Reshaping a minibinder against a PIN family toxin

The starting design is a 65-residue minibinder with three helices, set against the PIN family toxin component of a toxin-antitoxin system from Roseomonas genomospecies 6. All structures and effects here come from computation, not experiment.

Target sequence: MMDQILIDACLTPRLVAVAKARGVDATHVSFMGRAREADWDLMPFILGNDYVFVTNNRKDFLKEYAKQEIHNGLIIVIPQGEREDQEKHFTAALDFIEPLDDLVNKLVEVLEDGSVRMRDWTKDDHDPDYVYEPPKPGR

Starting binder: QIIVKSPDELYDAADRDPDRAPEYSRAYTRQNPAKGLGLANPPRRPPSPRRRRLKRRLRRGGRPR

The binder's first helix lays Tyr11 across target Pro13, Arg14, Val16, Ala17 and Phe31, while Asp12 pairs with target Arg14 and Arg83. Binder Leu10, Ala14, Ala21 and Leu39 also gather around target Phe31. A long loop runs past target Thr27, Met32 and Gln4, and the third helix meets target Asp50, Ile70, Asp102 and Val104.

Each mutant is made from, and compared with, the incumbent, the best design so far. Residues belong to the binder unless marked as the target's.

Problem: Is D15Q predicted to hurt binding?

Solution: Yes, badly. In the first helix, Asp15 hydrogen-bonds to target Thr12 and rests against target Pro13. With glutamine, the binder has no reliable placement. An amide can still form hydrogen bonds, so the missing negative charge may be what matters. The starting design stays.

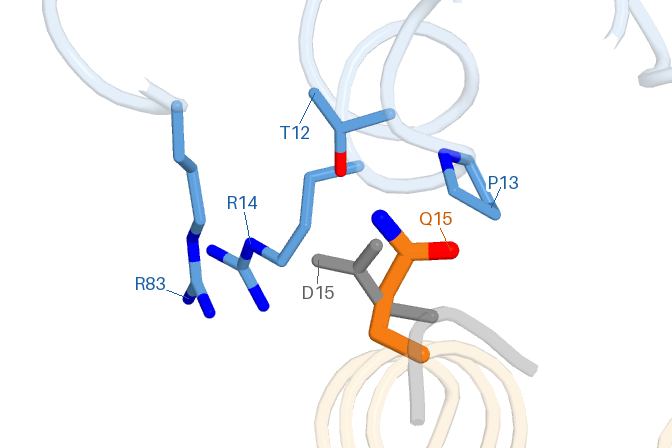
D15Q, laid onto the earlier pose, with the old side chain gray, the new one orange and target Thr12, Pro13, Arg14 and Arg83 blue. In every panel, a dashed line is a polar contact in that particular model; a bond that most other predictions lack is treated as absent in the text.

Problem: Does R44D/K55F/L58M show enhanced predicted affinity over the incumbent?

Solution: No, it is greatly diminished. Leu58 in the third helix lies against target Glu69 and Ile70, Lys55 grazes that isoleucine, and loop residue Arg44 has no lasting partner. The mutant's position is too uncertain for its contacts to explain the loss.

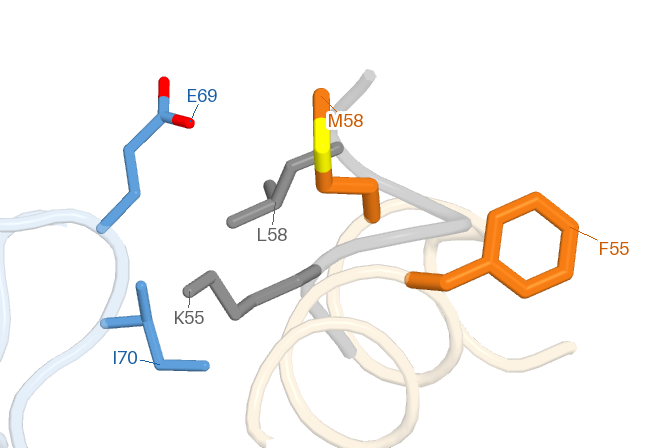
L58M and K55F, superimposed on the earlier pose, beside target Glu69 and Ile70.

Problem: Is the binder expected to bind better with L39K?

Solution: No, far worse. Loop residue Leu39 hydrogen-bonds through its backbone to target Thr27 and sits against target Thr27 and Phe31. The lysine mutant finds no convincing pose, plausibly because a charge is costly to bury in this snug, largely nonpolar spot.

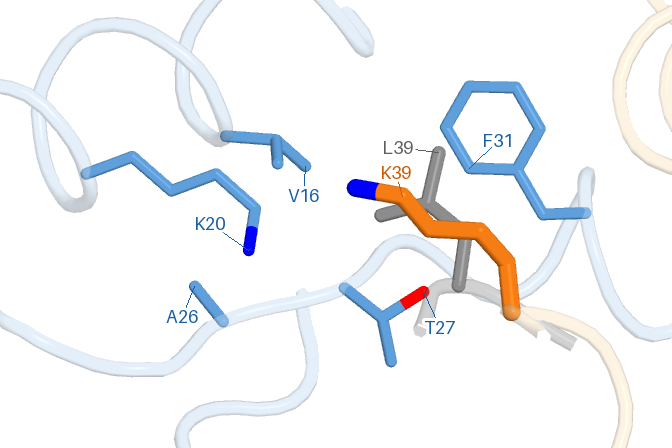
L39K among target Val16, Lys20, Ala26, Thr27 and Phe31.

Problem: Is modelled binding preserved in the R51L mutant?

Solution: Preserved and improved. Arg51 in the third helix forms a salt bridge with target Asp50 and leans on target Ile70. Leucine instead nestles against target Asp50, Asn72 and Val104, while Lys55 takes over the salt bridge and Pro42 leaves target Tyr51. The binder seems to gain nonpolar packing without leaving the target's acid unpaired. This mutant becomes the incumbent.

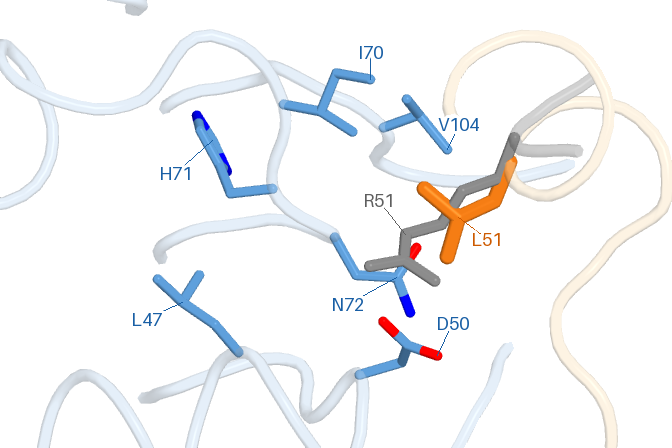
R51L beside target Asp50, Ile70, Asn72 and Val104.

Problem: Is the target predicted to be bound less tightly after D12E/L37I/R44Y?

Solution: Yes, less tightly. Glu12 keeps the charge of Asp12 but loses its salt bridges to target Arg14 and Arg83, suggesting that reach matters. Ile37 lacks the backbone hydrogen bond from Leu37 to target Lys20, and Tyr44 gives up a faint contact with target Gly48 and Asn49. Any of these could contribute.

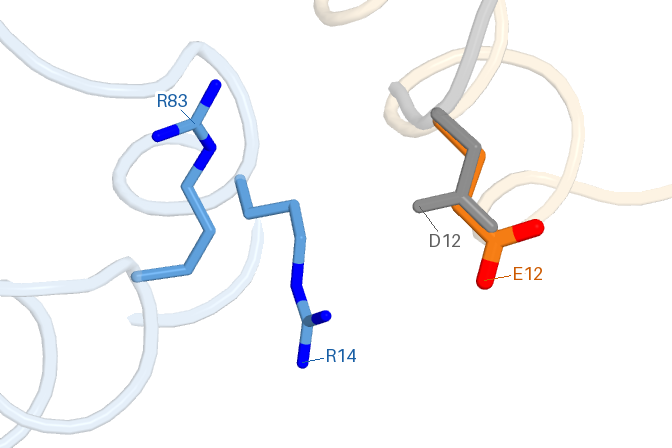
D12E with target Arg14 and Arg83.

Problem: Should D12E/S25A/P42D be considered a predicted gain-of-binding mutant?

Solution: No, it loses heavily and cannot be placed with confidence. It alters Asp12, the partner of the target arginines, along with Ser25 at the edge of target Phe31 and Pro42 against target Met32. Trading a rigid, nonpolar proline for an acid may unsettle the loop, but that change is not isolated.

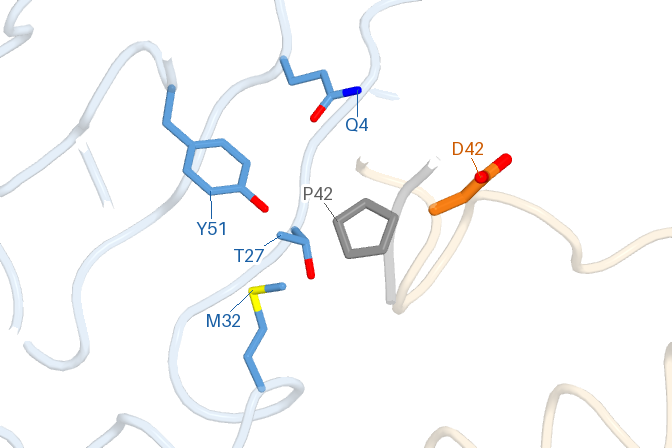
P42D near target Gln4, Thr27, Met32 and Tyr51.

Problem: Is the binder computed to bind better with P7E/D15E/S25A?

Solution: Yes, better. In the incumbent, Asp15 both hydrogen-bonds to target Thr12 and pairs with target Arg83, and Glu15 keeps these interactions. In the second helix, Ala25 settles onto target Phe31, which serine only brushes, and Pro22 joins it. Position 7 has no stable partner before or after, though neighbouring Asp8 gains a salt bridge to target Arg14. Fuller cover of the aromatic ring and added charge pairing may both help. All three changes are carried forward.

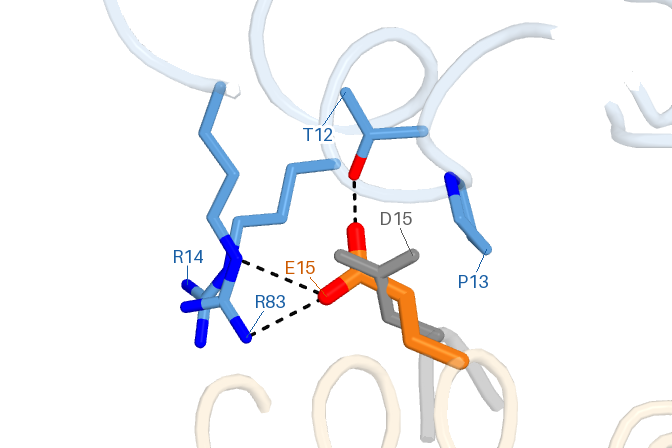
D15E beside target Thr12, Pro13, Arg14 and Arg83.

Problem: Does E15Q/L39M/K55E hurt predicted binding?

Solution: Yes, severely. Gln15 retains the hydrogen bond to target Thr12 but loses the packing against target Pro13 and the salt bridge to target Arg83. Glu55 touches target Ile70 but puts a negative charge beside target Asp50, the lysine's former partner. Met39 keeps leucine's contacts, so electrostatics is a likely, though unproven, cause.

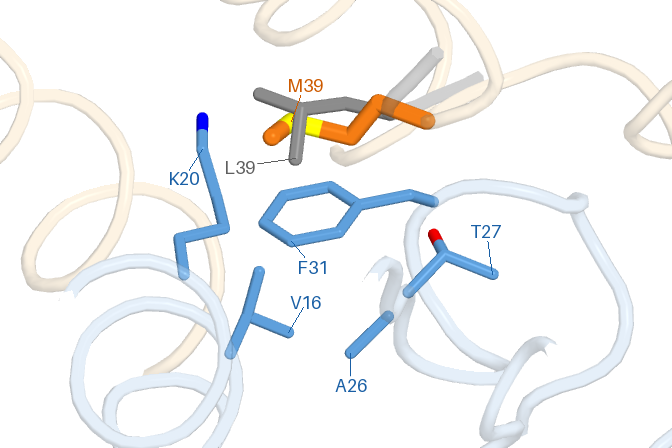
L39M among target Val16, Lys20, Ala26, Thr27 and Phe31.

Problem: Does L10Q/D12A/P43R show enhanced computed affinity over the incumbent?

Solution: No, it is sharply diminished, and no dependable pose emerges. The changes make Leu10 polar where it meets target Phe31, remove the acid that pairs with target Arg14 and Arg83, and replace the proline whose backbone bonds to target Gln4. Their separate costs are unknown.

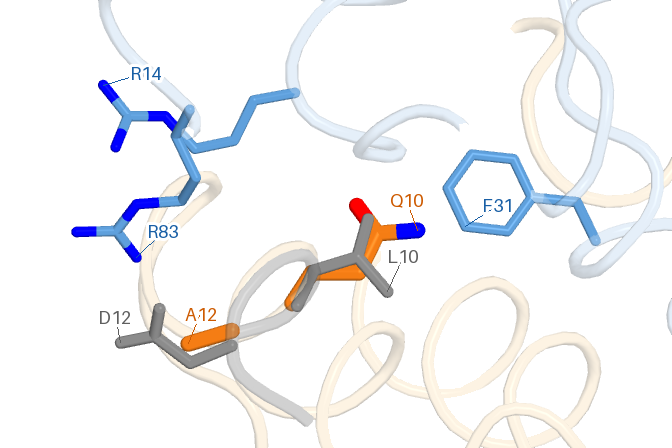
L10Q and D12A with target Arg14, Phe31 and Arg83.

Problem: Is predicted binding preserved in R45T/S48L/L51M?

Solution: No, it is reduced. In the loop, Thr45 loses the arginine's salt bridge to target Asp25 and most of its contact with target Gln4, while Leu48, like serine, only skims the surface. Met51 keeps leucine's partners and adds target His71. That apparently fails to offset the losses, which include the Pro43 backbone bond to target Gln4.

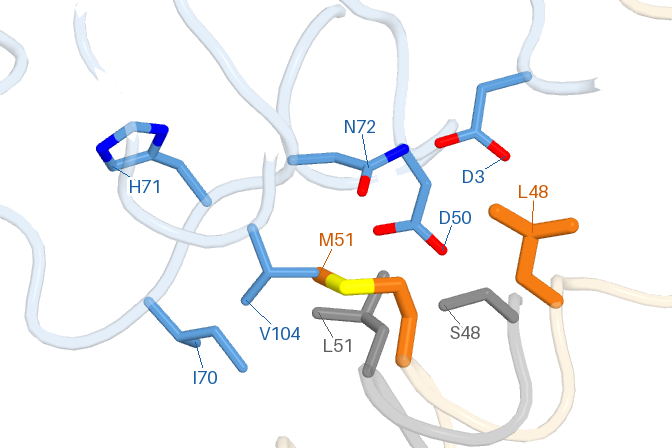
L51M and S48L near target Asp3, Asp50, Ile70, His71, Asn72 and Val104.

Problem: Is the target expected to be held less tightly after S48G/L51W/L58I?

Solution: Yes, less tightly. Leu51 fits among target Asp50, Ile70, Asn72 and Val104, whereas tryptophan makes no lasting contact, perhaps because it is too bulky. Ile58 also lets go of target Glu69 and Ile70. Gly48 adds a backbone hydrogen bond to target Asp50, but the third helix has shed much of its packing.

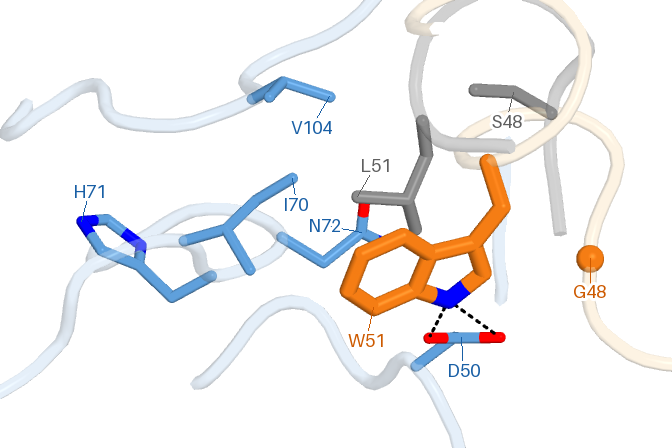
L51W and S48G beside target Asp50, Ile70, Asn72 and Val104.

Problem: Should A21L count as a gain in modelled binding?

Solution: No, it is a large loss. Leucine still meets target Ser30 and Phe31, as alanine does, but Pro22 and Ala25 both lose contact with that ring. The larger side chain probably props the second helix away from the surface.

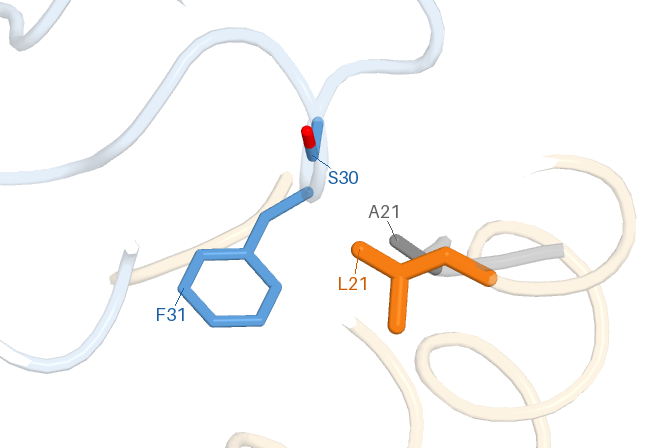
A21L against target Ser30 and Phe31.

Problem: Is the binder predicted to bind better with R50I?

Solution: No, worse. Arg50 in the third helix forms a salt bridge with target Asp102, which the short, uncharged isoleucine scarcely reaches. The loop gains some packing but loses the Pro43 backbone bond to target Gln4. Unlike its neighbour at 51, this arginine appears to be worth keeping for its charge.

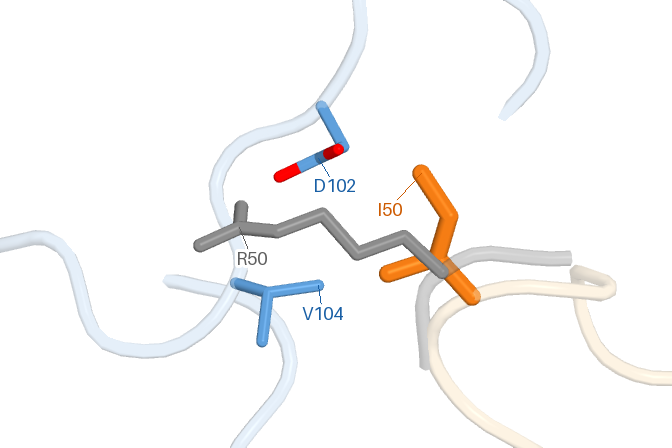
R50I with target Asp102 and Val104.

Problem: Does Y11F/R60L/G62L hurt computed binding?

Solution: No, it helps. Phe11 keeps tyrosine's contacts with target Pro13, Arg14, Ala17 and Phe31 and adds target Val16, which Tyr11 no longer reaches in the incumbent. Positions 60 and 62 have no steady partners either way, and Leu58 slips off target Ile70. Dropping the hydroxyl may suit this mostly nonpolar patch, although indirect effects of the new leucines cannot be excluded. This mutant becomes the incumbent.

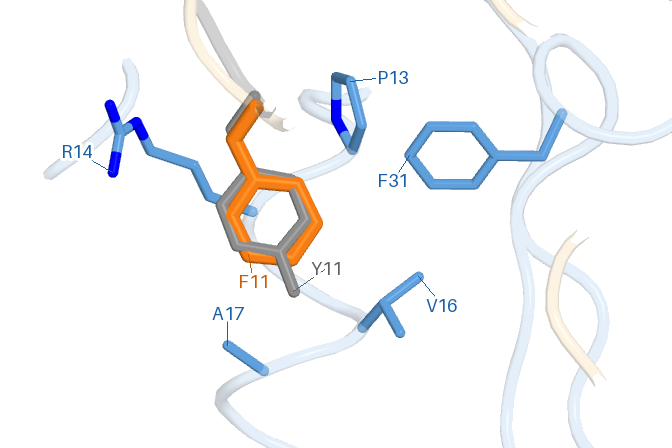
Y11F among target Pro13, Arg14, Val16, Ala17 and Phe31.

Problem: Does A21M/L39M/P43V show enhanced predicted affinity?

Solution: No, it is much diminished. Met21 and Met39 still touch target Phe31, but the backbone bonds from position 39 to target Thr27 and from 43 to target Gln4 disappear. The first helix loses contacts too, including the Asp12 salt bridge to target Arg83. Crowding at 21 would agree with A21L, though the loop changes may share the blame.

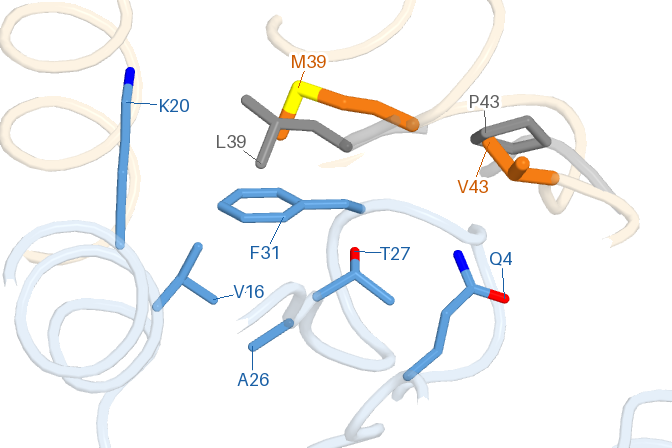
L39M and P43V near target Gln4, Thr27 and Phe31.

Problem: Is modelled binding preserved in K35R/L39Q/R50V?

Solution: No, it is greatly reduced. Polar Gln39 loses leucine's hold on target Thr27 and Phe31, and Val50 cannot form the salt bridge to target Asp102. Arg35, like lysine, merely grazes target Lys20. The losses at 39 and 50 echo L39K and R50I.

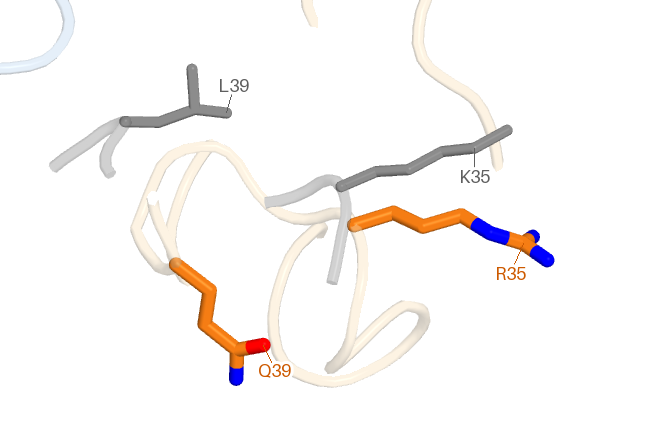
L39Q and K35R, with the old binder laid onto the new pose and no target residue near enough to draw.

Problem: Is the target predicted to be bound less tightly after P18K/L39F/R45E?

Solution: Yes, far less tightly. Lys18 makes new contacts with target Ala9 and Pro13, and Phe39 holds target Thr27 and Phe31. However, Pro22 and Ala25 come off target Phe31, and Glu45 forfeits the salt bridge to target Asp25 and the hydrogen bond to target Met2. Charge reversal and crowding around the target's ring are both plausible causes.

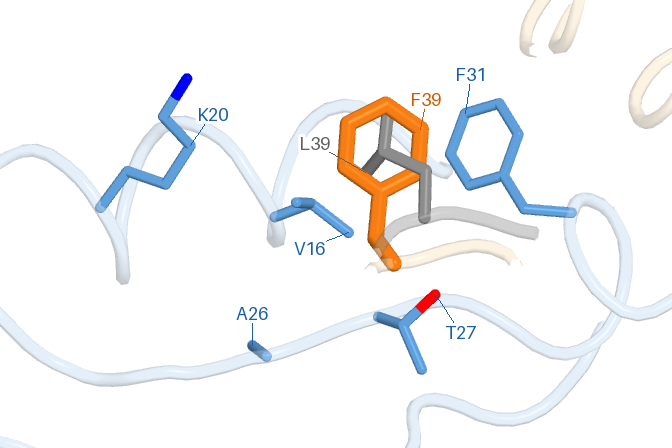
L39F among target Val16, Lys20, Ala26, Thr27 and Phe31.

Problem: Should D12W/L39T/R44A be considered a predicted gain-of-binding mutant?

Solution: No, it loses a great deal. Trp12 cannot form salt bridges with target Arg14 and Arg83, and Asp8 loses its own as well. Thr39 disengages from target Thr27 and Phe31, while Ala44 lacks arginine's hydrogen bond to the backbone of target Gly48. Several anchors go together, so none can be singled out.

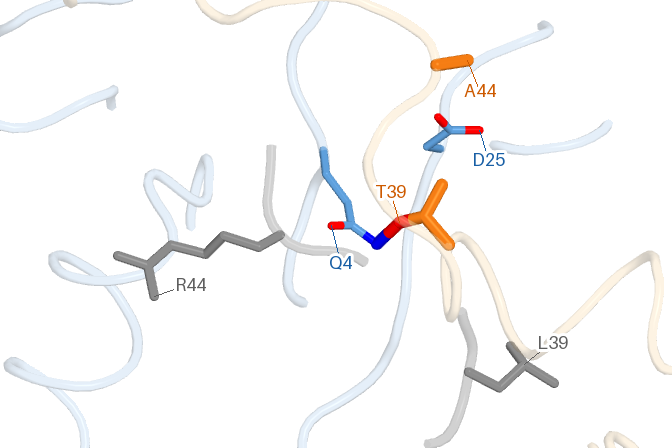
L39T and R44A, with the old binder laid onto the new pose, alongside target Gln4 and Asp25.

The best design overall carries P7E/Y11F/D15E/S25A/R51L/R60L/G62L. It is predicted to bind far better than the start, with a confidently modelled interface.

Final binder: QIIVKSEDELFDAAERDPDRAPEYARAYTRQNPAKGLGLANPPRRPPSPRLRRLKRRLRLGLRPR

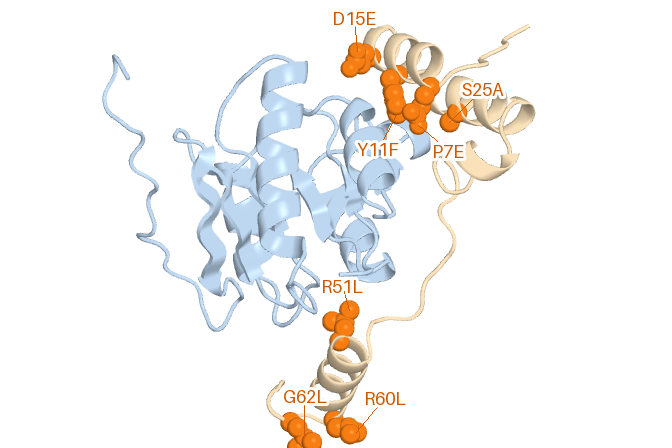
The whole final complex, with the target pale blue, the binder pale orange and side chains that differ from the start as orange spheres.

The predictions favor a closely fitted nonpolar collar around target Phe31, built from binder Leu10, Phe11, Ala14, Ala21, Pro22, Ala25 and Leu39. Position 21 does best small, and position 39 as leucine. Every mutant that replaces Leu39 fares far worse, although only lysine is tested alone.

Around that collar, they favor complementary charges. Asp8, Asp12 and Glu15 face the basic patch of target Arg14 and Arg83, while Arg45, Arg50 and Lys55 pair with target Asp25, Asp102 and Asp50, respectively. Position 51 prefers a medium-sized hydrophobic side chain, with leucine the best tried, and the loop does best with its backbone bonds to target Thr27 and Gln4 intact.

They argue against neutralizing or reversing those paired charges and against adding bulk at 21. Less certainly, since the evidence comes from combined changes, they also disfavor lengthening Asp12, placing tryptophan at 51 and replacing Pro42 or Pro43.